# Minibinder design against a Myxococcia PilZ domain-containing protein

Target, a PilZ domain-containing protein from Myxococcia: MEGKRERRRRVRVPLEVEAREVVPRGQGPVQARDISELGIRYEQSAFAPRIDGDQVLLQFHLPGDPEPIEIEAMIADERCLARTSETRATFLWPRPDDARRIREYVAARVGERKSGRP

Starting minibinder: MEFELTEVVPIEGKVGSLYELLFYAAARLEDLGLDFEKDGVEYRVSKDDDGRVTATLESPTVRVTVVAFREPETGESHPYRKELAKRLAAAQ

Structure prediction before any mutation:
Amino acid sequence: MEGKRERRRRVRVPLEVEAREVVPRGQGPVQARDISELGIRYEQSAFAPRIDGDQVLLQFHLPGDPEPIEIEAMIADERCLARTSETRATFLWPRPDDARRIREYVAARVGERKSGRP
Amino acid sequence: MEFELTEVVPIEGKVGSLYELLFYAAARLEDLGLDFEKDGVEYRVSKDDDGRVTATLESPTVRVTVVAFREPETGESHPYRKELAKRLAAAQ
Repeated sequence: MEGKRERRRRVRVPLEVEAREVVPRGQGPVQARDISELGIRYEQSAFAPRIDGDQVLLQFHLPGDPEPIEIEAMIADERCLARTSETRATFLWPRPDDARRIREYVAARVGERKSGRP
Repeated sequence: MEFELTEVVPIEGKVGSLYELLFYAAARLEDLGLDFEKDGVEYRVSKDDDGRVTATLESPTVRVTVVAFREPETGESHPYRKELAKRLAAAQ
């Protein structure tokens, strides 16, 4: 059980939605690419590096869900190539409801892959 | 690639964020005559599981890689980090 839960938390599924880094800087929109129970990967146009730290507040919607998710995350990796940056961030202190919604979203996508494969 | 520099930062040897190390590396690029934004400099910053931080900045002719040790000590100020942050804030 413990090992299966830990592996499941690292499973990433596609998430193609517009998101925002709303704190500490009101930067323009970013494009989420995938998500797991532990974190999110997203892309954006080239920009100035973050002066005040590597913690962000992210806001986005899961597909088909009108209620936004607002979640703090710590940036663990960022690469800027050809004026596009790719950021990987690990969630911090998610609200229980947001954590549950992300977990259920990921589980549903994993279940779809299993049931949709021959 | 005409010039490559790899540097381990000996600031006892901690940074408060990935971007503090990136700002240090950008200052080294300026010492080489390159402008971070105008010269199309690409970058990567990362922290591994041990808290070791690496910043790499690269242009067509120069690569700078800077490594710092673990997370900063609470309650201590590092003069370089604060000074660099002030310079970048003033430039905006």

Every structure and outcome here reflects a model's prediction of the interface, and none was measured in a lab.

## Step 1: E42A and K47Y

With E42A and K47Y, the binder was far less likely to bind, by the model. Both positions lay on its second strand, which paired with a target strand. E42 had touched target L81 and hydrogen-bonded to the backbone of A82, while K47 had shared a backbone hydrogen bond with target A76. The variant could not be placed reliably, so neither replacement could be singled out. The starting design remained the current lead.

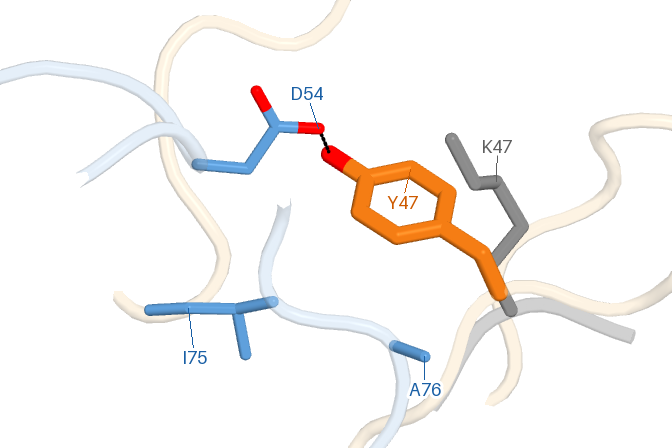
Binder K47Y near target D54, I75 and A76, with the old side chain in gray, the new one in orange and target residues in blue. Dashes in these pictures mark polar contacts in a single prediction; the text follows the consensus of the predictions, so the two can differ.

## Step 2: Y43I and R44A

Y43I with R44A made predicted binding much weaker, and both were dropped. On the same binder strand, Y43 had hydrogen-bonded to target E78 and rested against E78 and C80, and R44 had formed a salt bridge with target D77. No dependable complex emerged. Neither isoleucine nor alanine has a polar side chain, so losing those bonds was a plausible cause.

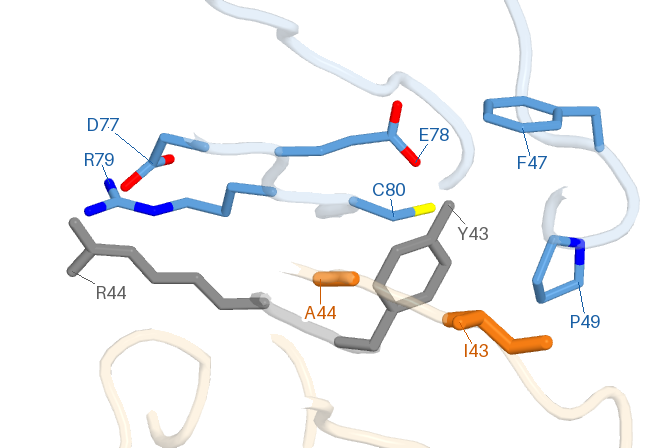
Binder Y43I and R44A, laid onto the earlier design's pose, with target P49, D77, E78, R79 and C80.

## Step 3: F23H and Y43R

The variant carrying F23H and Y43R underperformed badly in silico and was discarded. F23, in the binder's first helix, had leaned on target P49 and I51. The model found no convincing arrangement for the variant. Putting more polar groups in place of both benzene rings may have spoiled the packing around the target's P49 loop and neighbouring strand.

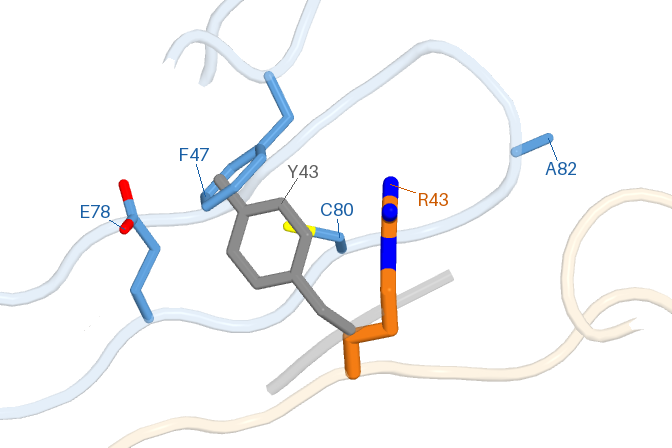
Binder Y43R with target F47, E78, C80 and A82.

## Step 4: R44H and G75K

Predicted binding was stronger with R44H and G75K, and this variant became the current lead. Binder R44 had paired with target D77 but also sat near the like-charged R79. Histidine hydrogen-bonded to both, probably with less repulsion. In a binder loop, G75 had lacked a steady contact, whereas K75 lay against target W93.

The binder also shifted: its R70 gained a salt bridge to target D54, its E73 a hydrogen bond to Q55, and its H78 a contact with W93. The credit could not be divided between the replacements.

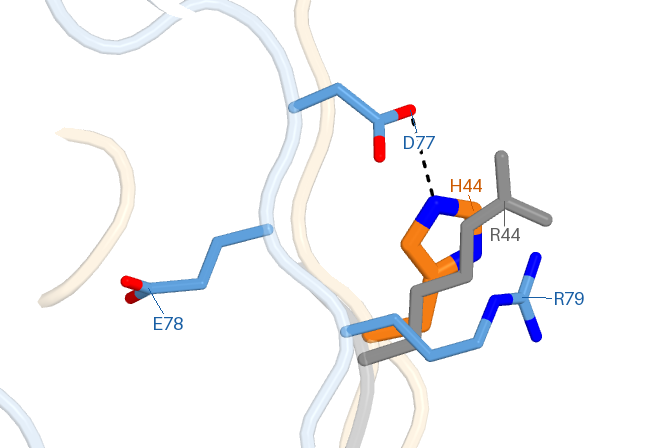
Binder R44H with target D77, E78 and R79.

## Step 5: G16K and L18R

G16K together with L18R left the design much less likely to bind, by the model, and the lead was unchanged. Binder G16, in a loop, had only grazed target D54. L18, in the first helix, had hydrogen-bonded to D54 through its backbone and nestled against D54 and I75. The variant's position was too uncertain to interpret, though a long, charged arginine might have fitted poorly there.

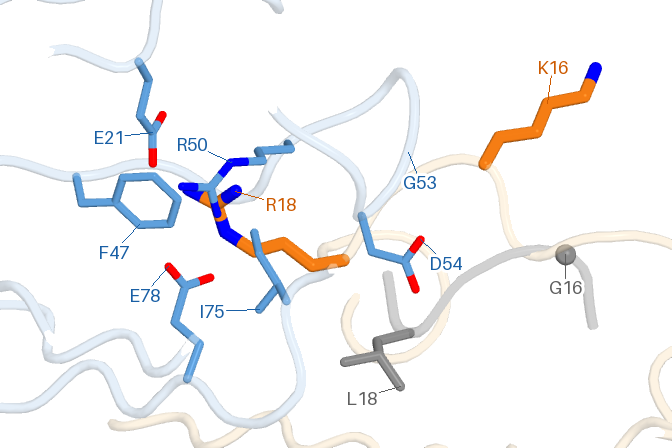
Binder L18R and G16K, laid onto the earlier design's pose, with target R50, G53, D54, I75 and E78.

## Step 6: L18M and Y43D

L18M and Y43D sharply weakened predicted binding and were not kept. In the lead, binder Y43 lay among target F47, P49, E78 and C80. No trustworthy complex was obtained. Aspartate would have removed the ring and put a negative charge near target E78, making it a likelier culprit than the milder methionine replacement, although neither was tested alone.

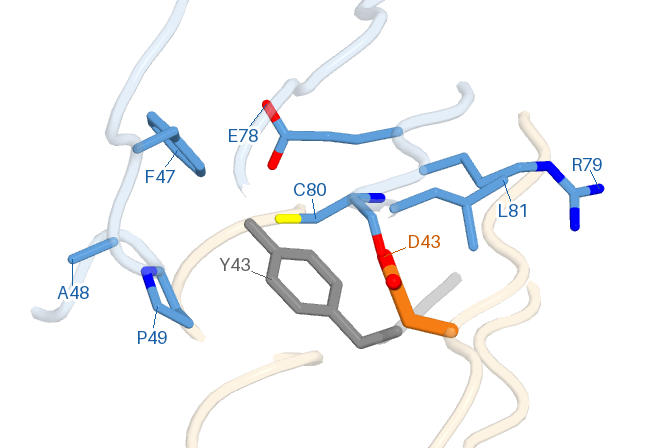
Binder Y43D, laid onto the earlier design's pose, with target F47, P49, E78 and C80.

## Step 7: G16K and D49E

Combining G16K with D49E gave a design that outperformed the current lead in silico and replaced it. Binder K16 only brushed target D54, as glycine had. In the loop after the second strand, the longer E49 just reached target R10, an opposite charge. Binder H78 gained a hydrogen bond to target E72, while the binder's Y19 lost touch with I75 and its E73 lost the bond to Q55.

These modest changes did not clearly explain the gain. Since G16K was tolerated here, L18R became the likelier cause of the result in step 5.

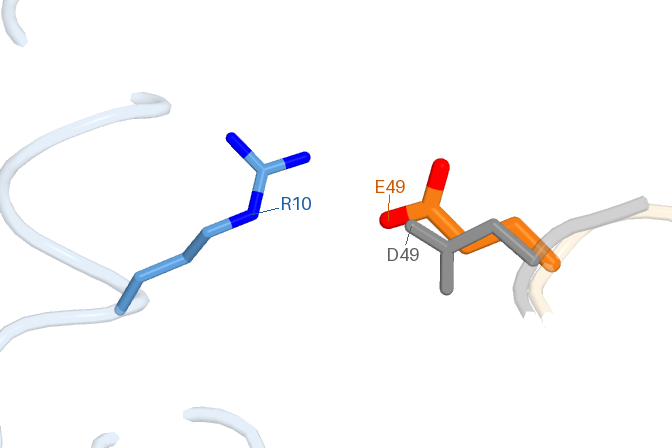
Binder D49E with target R10.

## Step 8: S46T and E73Q

S46T and E73Q left predicted binding about the same, so the lead stood. On the binder's pairing strand, S46 had touched target D77, and threonine hydrogen-bonded to D77 and the backbone of A76. Binder loop residue E73 had contacted target M74, L92 and W93; glutamine kept M74 but traded the others for a hydrogen bond to Q55. The new bonds may simply have offset the lost packing.

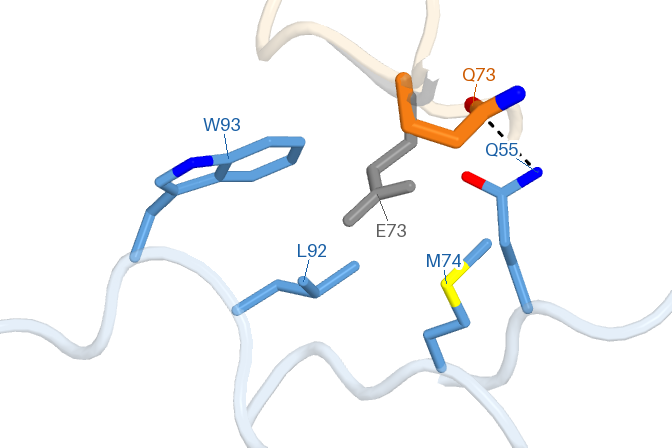
Binder E73Q with target Q55, M74, L92 and W93.

## Step 9: L18F and L88K

The binder was far less likely to bind, by the model, after L18F and L88K, and neither was retained. F18 preserved leucine's contacts with target D54 and I75, although binder Y19 lost contact with G53. In the binder's second helix, L88 had rested against target R95, and lysine instead brought a positive charge near that arginine. Repulsion offered a reasonable explanation, but the bulkier ring at position 18 could also have contributed.

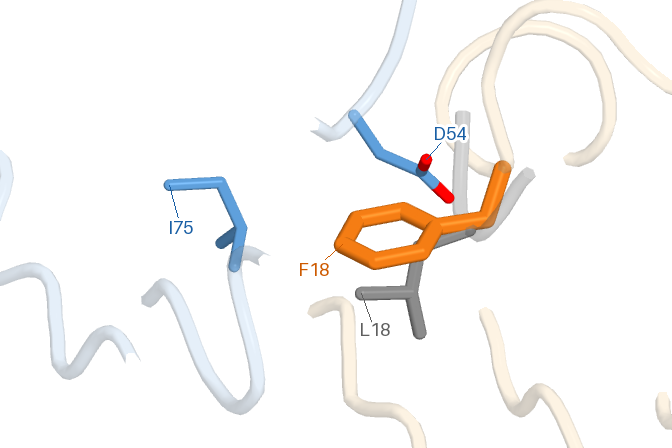
Binder L18F with target D54 and I75.

## Step 10: E49G and R81K

In silico, E49G with R81K performed on a par with the current lead, which stayed in place. Glycine gave up binder E49's faint contact with target R10. In the second helix, lysine lost the salt bridge that binder R81 had made with target E72. Meanwhile, binder Y80 picked up contact with E72 and Y19 with target I75, which may have compensated. Neither lost interaction appeared essential.

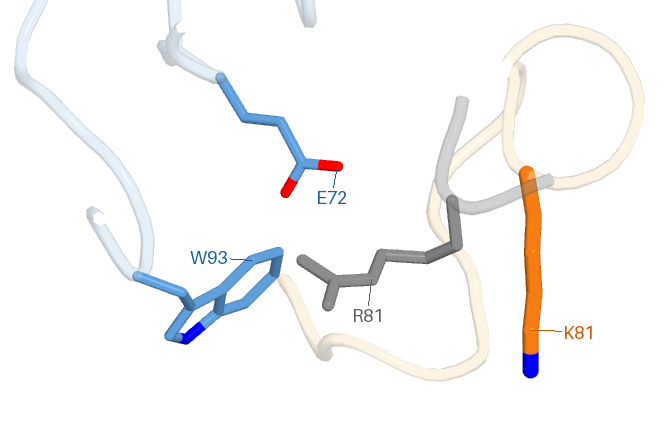
Binder R81K with target E72 and W93.

## Step 11: L22Y and V45R

Predicted binding fell steeply with L22Y and V45R, and the pair was set aside. Binder L22, in the first helix, had touched target P49. V45, in the middle of the pairing strand, had lain against target E78 and bonded to it backbone to backbone. The model could not settle on a complex. Both replacements were larger and more polar, so crowding was possible despite arginine's charge being complementary to E78.

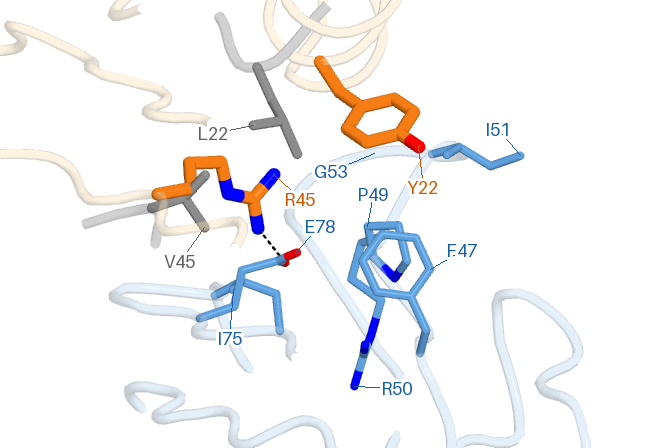
Binder V45R and L22Y with target P49, R50, I51, I75 and E78.

## Step 12: L21A and K47I

L21A and K47I made the design more likely to bind, by the model, and both were carried forward in a new lead. Binder position 21, in the first helix, had no steady target contact before or after. I47 kept lysine's backbone bond to target A76 and its contact with M74, and added packing against A76. Elsewhere, binder Y19 stopped packing against target E78, and Y43 against F47.

Isoleucine favors strands and suits those nonpolar neighbours, so it was the more probable source of the gain, though an indirect effect of L21A could not be excluded.

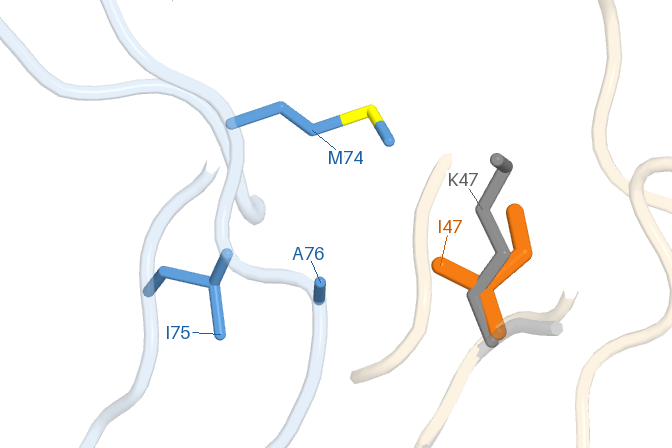
Binder K47I with target M74, I75 and A76.

## Step 13: T6V and R70Y

With T6V and R70Y, the variant underperformed the current lead in silico and was not adopted. Position 6, on the binder's first strand, made no lasting target contact either way. Binder loop residue R70 had formed a salt bridge with target D54 and touched M74. Tyrosine hydrogen-bonded to D54 but offered no charge and lost M74. The binder shifted, its Y19 gaining contact with target E78 but losing G53, while its S17 lost D54 and its I47 lost M74.

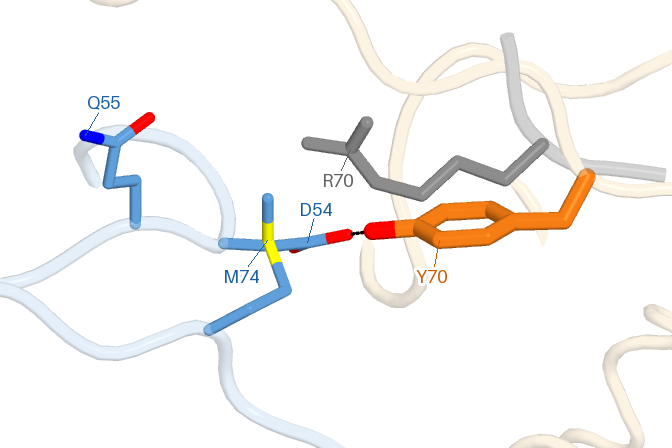
Binder R70Y with target D54, Q55 and M74.

## Step 14: L22F and H78F

L22F and H78F made little difference to predicted binding, and the lead was retained. Binder F22 touched target P49 just as leucine had. Binder H78, in a loop, had hydrogen-bonded to target Q55 and E72 and contacted W93. Phenylalanine lost the bonds but stayed against the same residues and also reached L92, while binder L84 lost contact with target E70. Nonpolar packing seemed able to stand in for histidine's polar contacts.

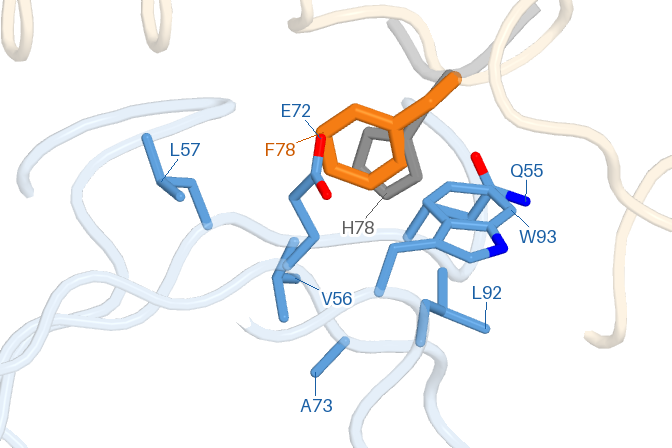
Binder H78F with target Q55, E72, L92 and W93.

## Step 15: E30R and R70Y

Predicted binding was weaker for E30R with R70Y, so both were left behind. Position 30, in the binder's first helix, had no steady target contact with either side chain. Y70 again exchanged the salt bridge to target D54 for a hydrogen bond, with the same gains and losses as in step 13. The recurrence alongside a different non-contacting replacement pointed to R70Y as the cause.

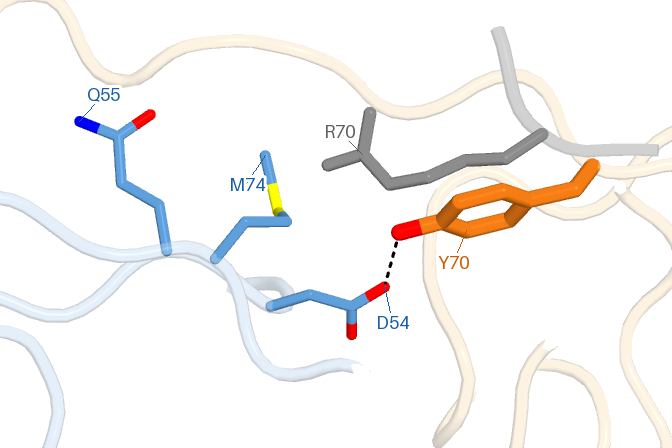
Binder R70Y with target D54, Q55 and M74.

## Step 16: L18R and V64I

L18R and V64I underperformed by a wide margin in silico and were not kept. Position 64, on the binder's fourth strand, stayed out of steady contact. Binder R18 formed salt bridges with target D54 and E78 and hydrogen-bonded to the backbone of G53, but it also approached the like-charged R50. The binder moved, gaining contacts through its F36 and I47, while its S17 lost target D54 and its Y19 lost R50 and G53. Repulsion and displacement of these neighbours apparently outweighed the new salt bridges.

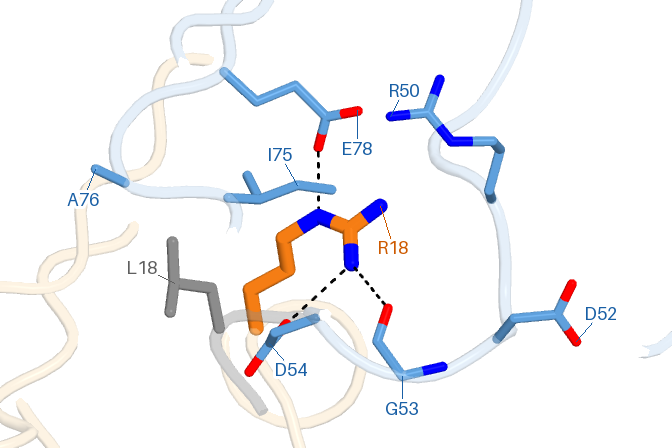
Binder L18R with target R50, G53, D54, I75 and E78.

## The resulting design

The best design came from step 12 and carried G16K, L21A, R44H, K47I, D49E and G75K. Its predicted binding was far stronger than that of the start, and its interface was modelled with confidence.

Final sequence: MEFELTEVVPIEGKVKSLYEALFYAAARLEDLGLDFEKDGVEYHVSIDEDGRVTATLESPTVRVTVVAFREPETKESHPYRKELAKRLAAAQ

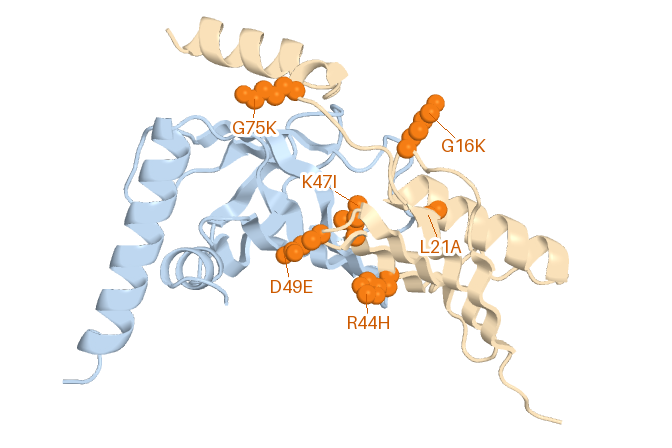
The final complex, with the target in pale blue, the binder in pale orange and side chains differing from the start as orange spheres.

## What the predictions favored

The predictions favored a binder strand, residues 42–47, paired with target A76–C80 through the backbones of Y43, V45 and I47. The preferred side chains were tyrosine at 43, histidine at 44 between target D77 and R79, compact valine at 45, and isoleucine at 47 against target M74 and A76. Every variant replacing Y43 fared far worse, though each carried another replacement too.

Around the target's P49–D54 loop, the model favored binder L18, Y19, a nonpolar leucine or phenylalanine at 22, and a positive R70 facing D54. Binder K75 and a ring at 78, either histidine or phenylalanine, covered target W93. The second helix placed L84 against target L57 and L88 against R95, with R87 pairing with target E70. The salt bridges from binder E49 and R81 to target R10 and E72 appeared optional.

The predictions argued against arginine at binder position 18, tyrosine at 70 and, less certainly, other replacements of L18, a long charged side chain at 45 or a positive charge at 88. Extra hydrogen bonds or salt bridges brought no predicted benefit when existing packing was lost along the way.